# Tuning a minibinder against an HTH luxR-type domain-containing protein

The target was an HTH luxR-type domain-containing protein from Candidatus Peregrinibacteria.

Target sequence: MDSPTMHPMQSELSYPELSKEELRDTSIALAVDPRMLRESFAMSLKKTYGIVAAPDPASDDAAASIVGMEPKIIIVTAHPTTLRIAIEVRRNSAQTRALLLSPTIESALWEECLALAPEGCLPTQEETSSVGLGDLHQAICMLRTGHTFIPIEVLRGIYRRALDGVENEAPASEDSVLTHRELGIVSLLLKEPGLANKQIASRLHVSIYTVKNHIHNMLRKCGVPSRGRLIEHCRRKQSQPGT

Starting binder: MARRRGRRRSFFIGNVFILVLSEEEVEEFIEEIREHLKHNKLSPELREFAEELLEALVDSLEEDKKEEKRR

The predicted pose of the binder on its target:
Amino acid sequence: MDSPTMHPMQSELSYPELSKEELRDTSIALAVDPRMLRESFAMSLKKTYGIVAAPDPASDDAAASIVGMEPKIIIVTAHPTTLRIAIEVRRNSAQTRALLLSPTIESALWEECLALAPEGCLPTQEETSSVGLGDLHQAICMLRTGHTFIPIEVLRGIYRRALDGVENEAPASEDSVLTHRELGIVSLLLKEPGLANKQIASRLHVSIYTVKNHIHNMLRKCGVPSRGRLIEHCRRKQSQPGT
Amino acid sequence: MARRRGRRRSFFIGNVFILVLSEEEVEEFIEEIREHLKHNKLSPELREFAEELLEALVDSLEEDKKEEKRR
């Protein structure tokens, strides 16, 4: 597979870049399975970033070890054990940003993914069984500079779930709580007093910016604008301290 | 053709960076939204969301064309 972006996209989108000092200051923890992928990522990332820790997820001390490190970023694959570790780390290290590696948000693990509330998501491309290191570096850079990072396929999935409507029976059976939250975020923004600041609440007519806020809130718990905060209320009590 | 220049135009919606692997992904999403707006009865909130998203996606393709011309 030709991942053309190993070379820089020229000046196109003015992507943020990290200086040499910032690269050295970037600490990364890996909550990654399987072991071969974890070791491969650790080896490769150590060539660029100052501190990379990749404890065995099966170790009882894995989460505590990572918490004590207070990493800037935790990279996590979508497996039960690795997600639990990342959630615990996020709960106890509020500044740590999470990058989820998953082909899709799987319904069997969606509660854990929601509790993690990653600031970035990158497909693992299961068909190829590999994750492009260039994409990983780009995602790390975006997260380090305060951005949220998602594939357009994830955005499309969020949109489709919003269209499927809402099951009223269970607050989040397996459905896209994200979808209800998307609609709820819009509703709360329209109802909350801060909303009126646009008066218009133009709410329905603020185009690109409104979409930007919706997406931002869906992927991030911490740093959510005060308005989006209500949607994530339940999520916060799960483990998003310092959001 | 799928990716005529092998070049991809990822873009921002606010503070969110949207990774695009091919222009077809953007175009397919645009068409999907257009079909829904044309054929479905959407609630006012959902319709506005869809229209705003459509605008952002279309803008992302137009920015690509502008950069190509300036190059």

Every structure and binding outcome described here was computed, not measured in an experiment.

## The strands and the first helix

The first variant put arginine in place of the binder's Ile13, a first-strand residue that only grazed target Leu155. It came out far behind the starting design in the prediction. Arg13 found no steady partner, the binder shifted, and its Phe12 lost target Met142 and His147. Isoleucine may have helped position the strand.

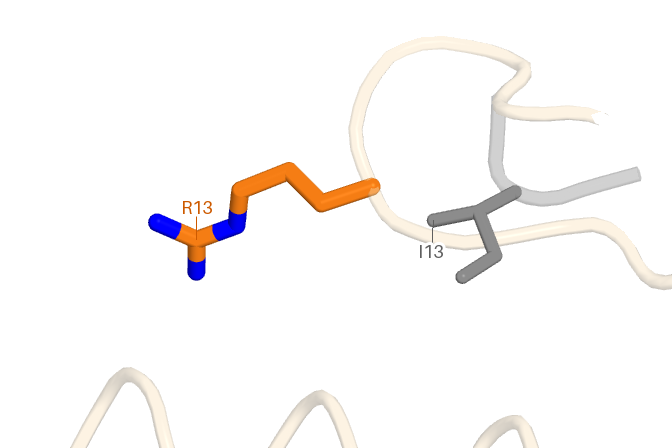
Arginine (orange) in place of Ile13 (gray), with no target residue (blue in other close-ups) near enough to draw. Only one of the repeated predictions is pictured each time, with dashes for its possible hydrogen bonds; a bond that most other predictions lack is treated as absent in the text.

Next came tryptophan in place of both Phe17 and Phe29. On the second strand, Phe17 had touched target Tyr15, Gln138, Met142 and Phe149; on the first helix, Phe29 had touched target Ile152, Leu155, Arg156 and Tyr159. The prediction put this pair behind the start. Trp29 kept those partners, while Trp17 lost target Tyr15 and Gln138. Either larger ring may have fitted less well.

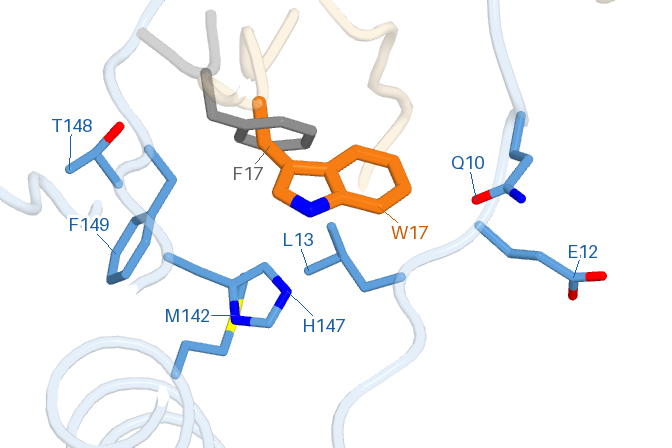
Tryptophan in place of Phe17, near target Met142, His147 and Phe149.

Glutamine in place of Ile13, which had brushed target Leu155, came with alanine in place of Glu67, which had no steady target contact. This variant landed far behind. Neither new residue engaged the target, and binder Phe12 again lost target Met142. The resemblance to the arginine result suggested that position 13 needed a hydrophobic side chain.

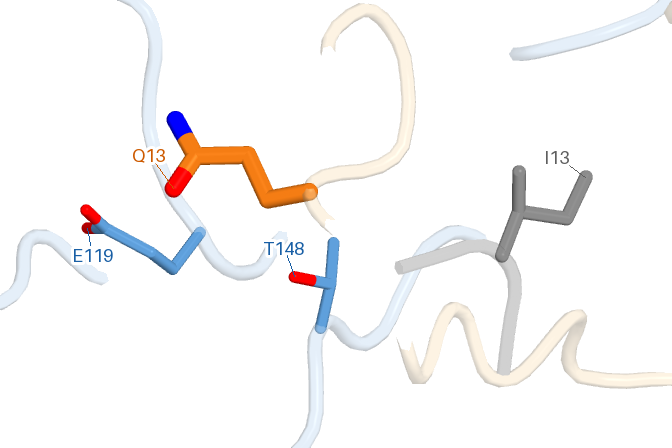
Glutamine in place of Ile13, with target Glu119 and Thr148.

Tyrosine in place of Glu32 changed a first-helix residue that formed salt bridges with target Arg156 and Arg160. In the prediction, it fell far behind the start. The binder could not be placed reliably, so the loss of charge pairing was only a plausible explanation.

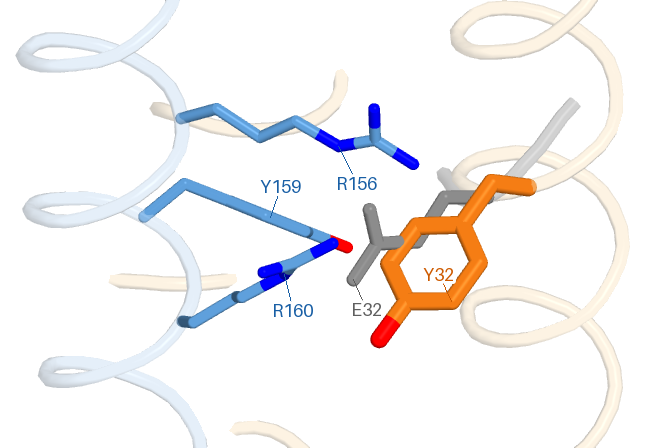
Tyrosine in place of Glu32, overlaid on the earlier pose beside target Arg156, Tyr159 and Arg160.

## Around target Ile152

Proline went in place of Val20, a loop residue resting against target Ile152. The variant finished far behind. Pro20 hardly reached that isoleucine, and binder Asn15 lost its hydrogen bonds to the backbone of target Gly146 and Thr148. Proline's rigidity may have pulled the intervening strand out of line.

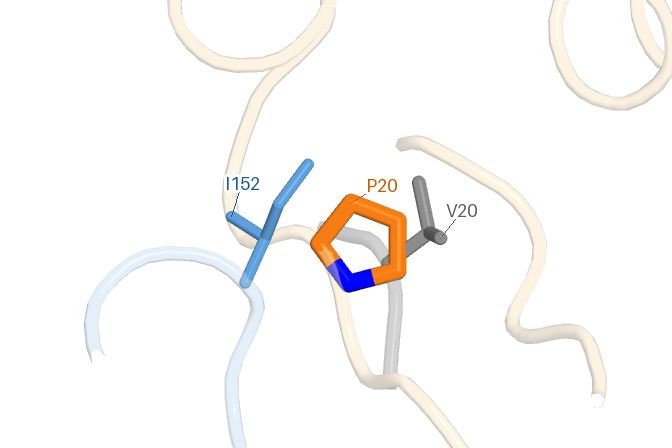
Proline in place of Val20, beside target Ile152.

Glutamine in place of Glu25 altered a first-helix residue that also leaned on target Ile152. This one came out ahead in the prediction and became the current lead. Gln25 kept the contact and added a hydrogen bond to target Glu153. A neutral amide of the same length probably suited that acidic neighbor better than another negative charge.

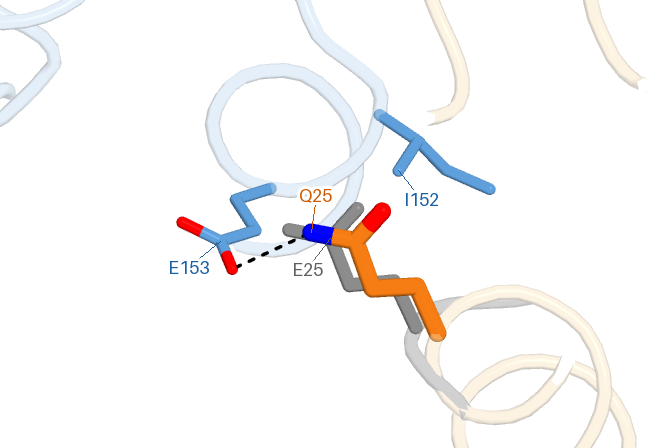
Glutamine in place of Glu25, with target Ile152 and Glu153.

## The helical face and the paired strand

With Gln25 carried forward, a variant added tyrosine in place of Leu42, a loop residue skimming target Leu163, and aspartate in place of Glu67, which lacked a steady target partner. It came out behind the current lead. Tyr42 settled against target Leu163 and Asp67 stayed unengaged, while binder Asn40 lost a hydrogen bond to target Glu167. These contacts did not clearly explain the result.

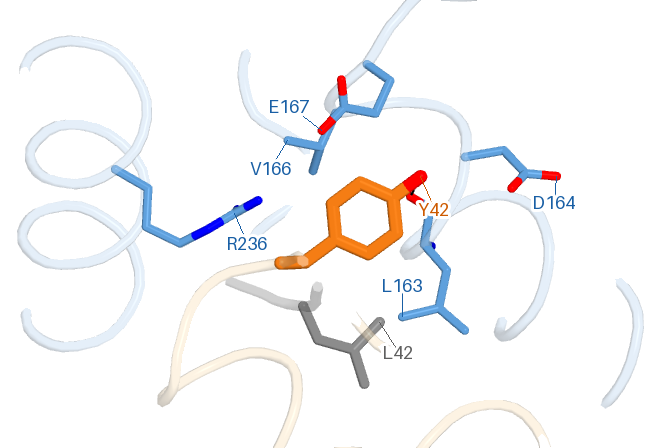
Tyrosine in place of Leu42, near target Leu163, Val166 and Glu167.

Proline in place of Leu19 was combined with tyrosine in place of Glu32. Leu19 had touched target Phe149 and made backbone hydrogen bonds with target Ile150 and Ile152; Glu32 had paired with the two target arginines. The prediction placed the combination behind. Pro19 touched target Phe149 and Pro151 but lost the backbone bonds, consistent with proline's missing amide hydrogen. Tyr32 gave up the salt bridges, instead lying against target Arg156 and hydrogen bonding to the backbone of target Arg160. Either loss could have mattered.

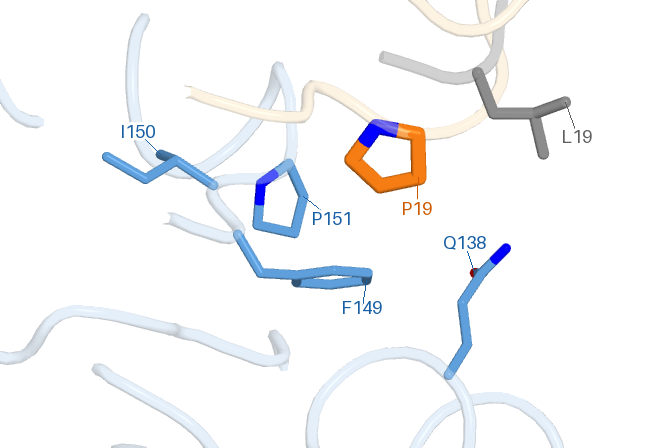
Proline in place of Leu19, with target Phe149, Ile150 and Pro151.

Another variant carried glutamate in place of Phe17, which lay in the patch around target Met142 and Phe149, and asparagine in place of Ala50, a second-helix residue touching target Tyr159. It came out about level and was not kept. Glu17 retained the backbone pairing but packed only against target Phe149, while Asn50 added a hydrogen bond to target Tyr159. That gain may have offset the missing ring, though neither mutation was tried alone.

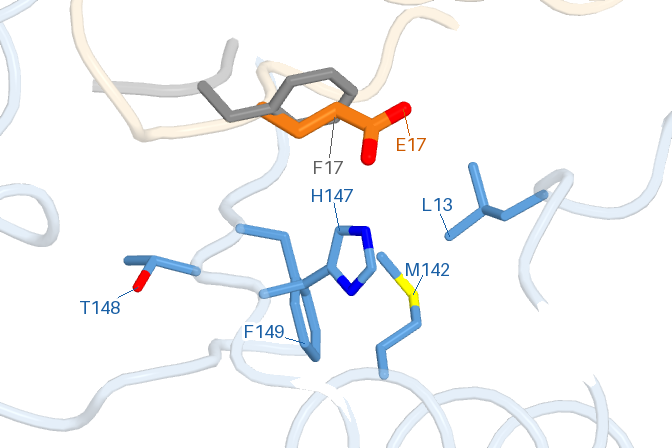
Glutamate in place of Phe17, near target Met142, Thr148 and Phe149.

## Beside target Glu153 and Leu155

Asparagine in place of Gln25 shortened the side chain that reached target Ile152 and Glu153. The prediction left it far behind the current lead. Asn25 still hydrogen bonded to the glutamate but no longer touched the isoleucine, suggesting that glutamine's length mattered as well as its amide.

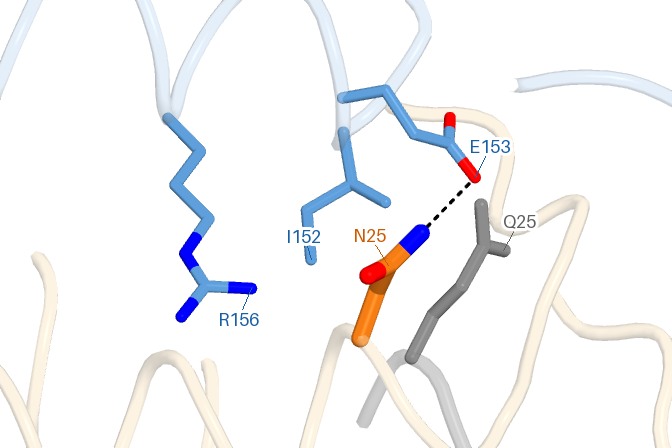
Asparagine in place of Gln25, with target Ile152, Glu153 and Arg156.

Arginine in place of Ile13, at the fringe of target Leu155, was then tried on the current lead. It again came out far behind. Arg13 made no lasting target contact, binder Phe12 lost its packing, and binder Asn15 lost its bond to target Gly146. This reinforced the idea that Ile13 supported its neighbors.

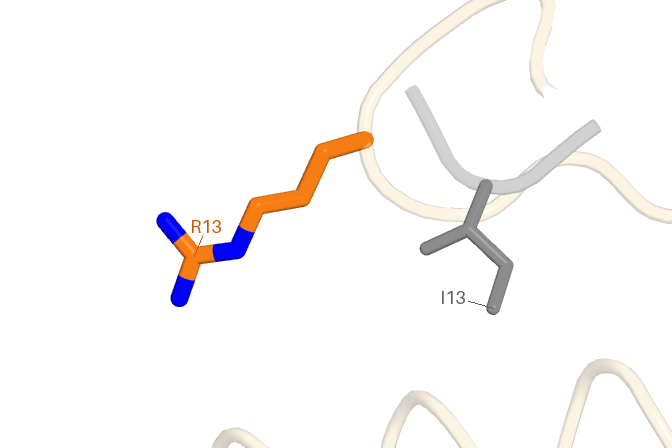
Arginine in place of Ile13, with no target residue close enough to show.

## Polar edges of the interface

Glutamine went in place of both Leu19, which lay against target Phe149, and the terminal Arg71, which had no steady target contact. The variant came out ahead in the prediction, and both mutations joined the current lead. Gln19 preserved leucine's packing and backbone bonds while adding hydrogen bonds to target Asp135 and Gln138. Gln71 remained unengaged, making position 19 the likelier contributor, although no variant separated the two.

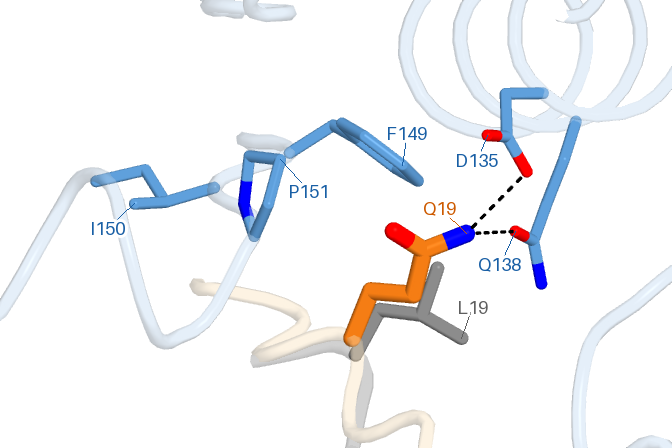
Glutamine in place of Leu19, with target Asp135, Gln138 and Phe149.

Aspartate in place of His36 changed a first-helix residue that hydrogen bonded to target Tyr159 and touched target Leu163. The result was roughly level, so histidine stayed. Asp36 kept those contacts and gained a salt bridge to target Arg160. Because binder Glu32 already paired with that arginine, another acid may have had little to add.

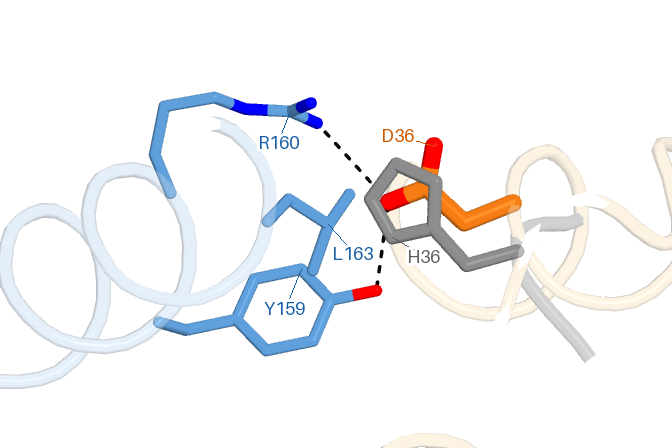
Aspartate in place of His36, beside target Tyr159, Arg160 and Leu163.

## The patch around target Phe149

Leucine in place of Phe17 came with valine in place of Ile18. The phenylalanine had spanned target Tyr15, Gln138, Met142 and Phe149, and the isoleucine had touched target Ile152. Together they fell far behind the current lead. Val18 reached target Ile152 and Leu155, but Leu17 packed only against target Phe149, and binder Gln19 lost its bond to target Asp135. The smaller side chains may have seated the strand less securely.

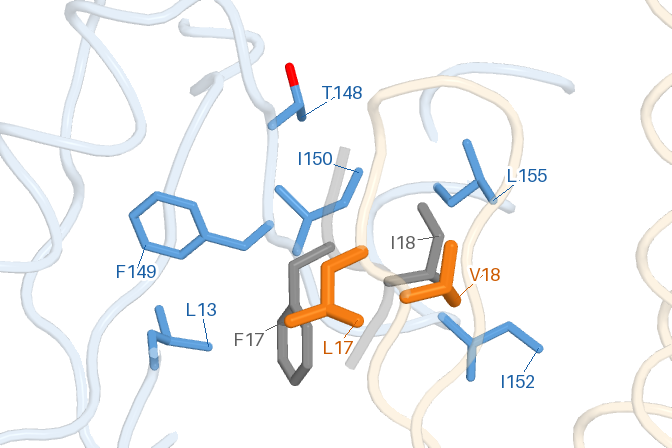
Leucine in place of Phe17 and valine in place of Ile18, near target Phe149, Ile152 and Leu155.

Lysine in place of Phe17, on that same patch, was paired with tyrosine in place of Leu57, a second-helix residue just reaching target Ile152. This variant ended far behind in the prediction. Lys17 packed only against target Phe149 and lost the backbone bond to target Thr148, while Tyr57 found no steady partner. A flexible, charged chain probably suited this largely hydrophobic patch poorly, though the tyrosine may have contributed.

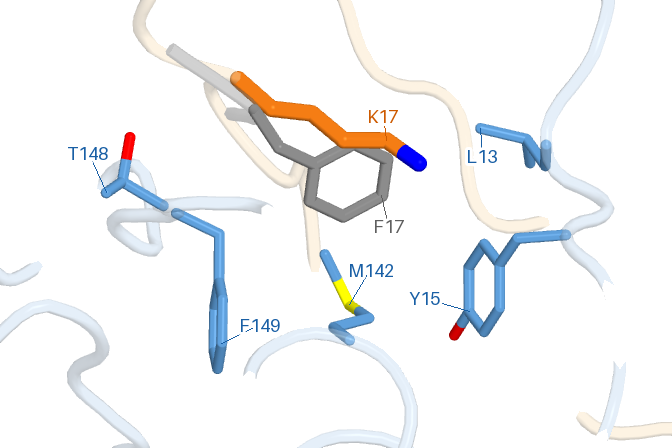
Lysine in place of Phe17, with target Tyr15, Met142 and Phe149.

Lysine also went in place of both Phe17 and Gln19, which shared target Phe149, with the glutamine bonding to target Asp135 and Gln138. The prediction put the pair far behind. Backbone pairing survived, and Lys17 touched target Tyr15, Met142 and Phe149, but Lys19 kept none of glutamine's side-chain contacts. Strand pairing apparently could not make up for the altered side chains.

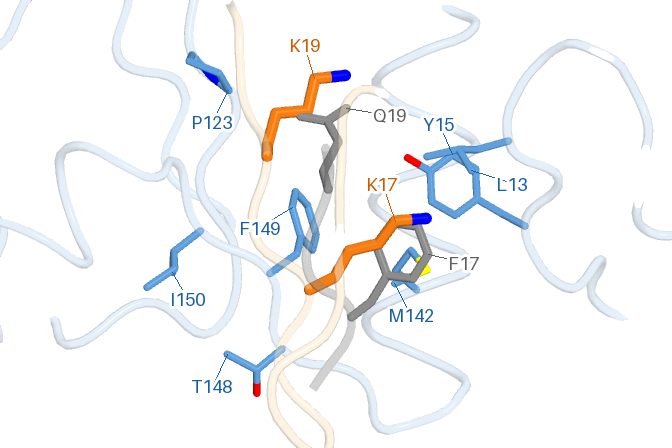
Lysine in place of Phe17 and Gln19, near target Tyr15, Met142, Phe149 and Ile150.

## What this target wants from a binder

The best design overall carried glutamine in place of Leu19, Glu25 and Arg71, and came out far ahead of the start in the prediction.

Final binder: MARRRGRRRSFFIGNVFIQVLSEEQVEEFIEEIREHLKHNKLSPELREFAEELLEALVDSLEEDKKEEKRQ

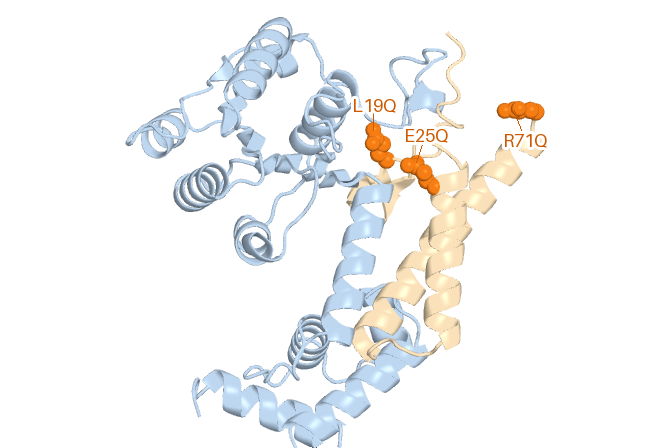
The final complex, with the target pale blue, the binder pale orange and the mutated side chains as orange spheres.

The predictions favored a binder strand paired with the backbone of target Thr148, Ile150 and Ile152. Phenylalanine at binder position 17 covered the adjoining hydrophobic patch, and no variant replacing it came out ahead. Glutamine at 19 appeared useful for combining packing with hydrogen bonds to target Asp135 and Gln138.

On the binder's first helix, position 25 did best with a neutral side chain long enough to reach target Ile152, although its hydrogen bond to target Glu153 was absent from the final model. Binder Phe29 lay against the target helix, and binder Glu32 paired with target Arg156 and Arg160. Position 36 accepted histidine or aspartate.

The predictions also favored keeping the binder's hydrophobic Ile13, despite its slight target contact. They disfavored proline at 20, asparagine at 25 and tyrosine at 32. With less certainty, since these came in pairs, they also argued against proline or lysine at 19 and tryptophan, leucine or lysine at 17.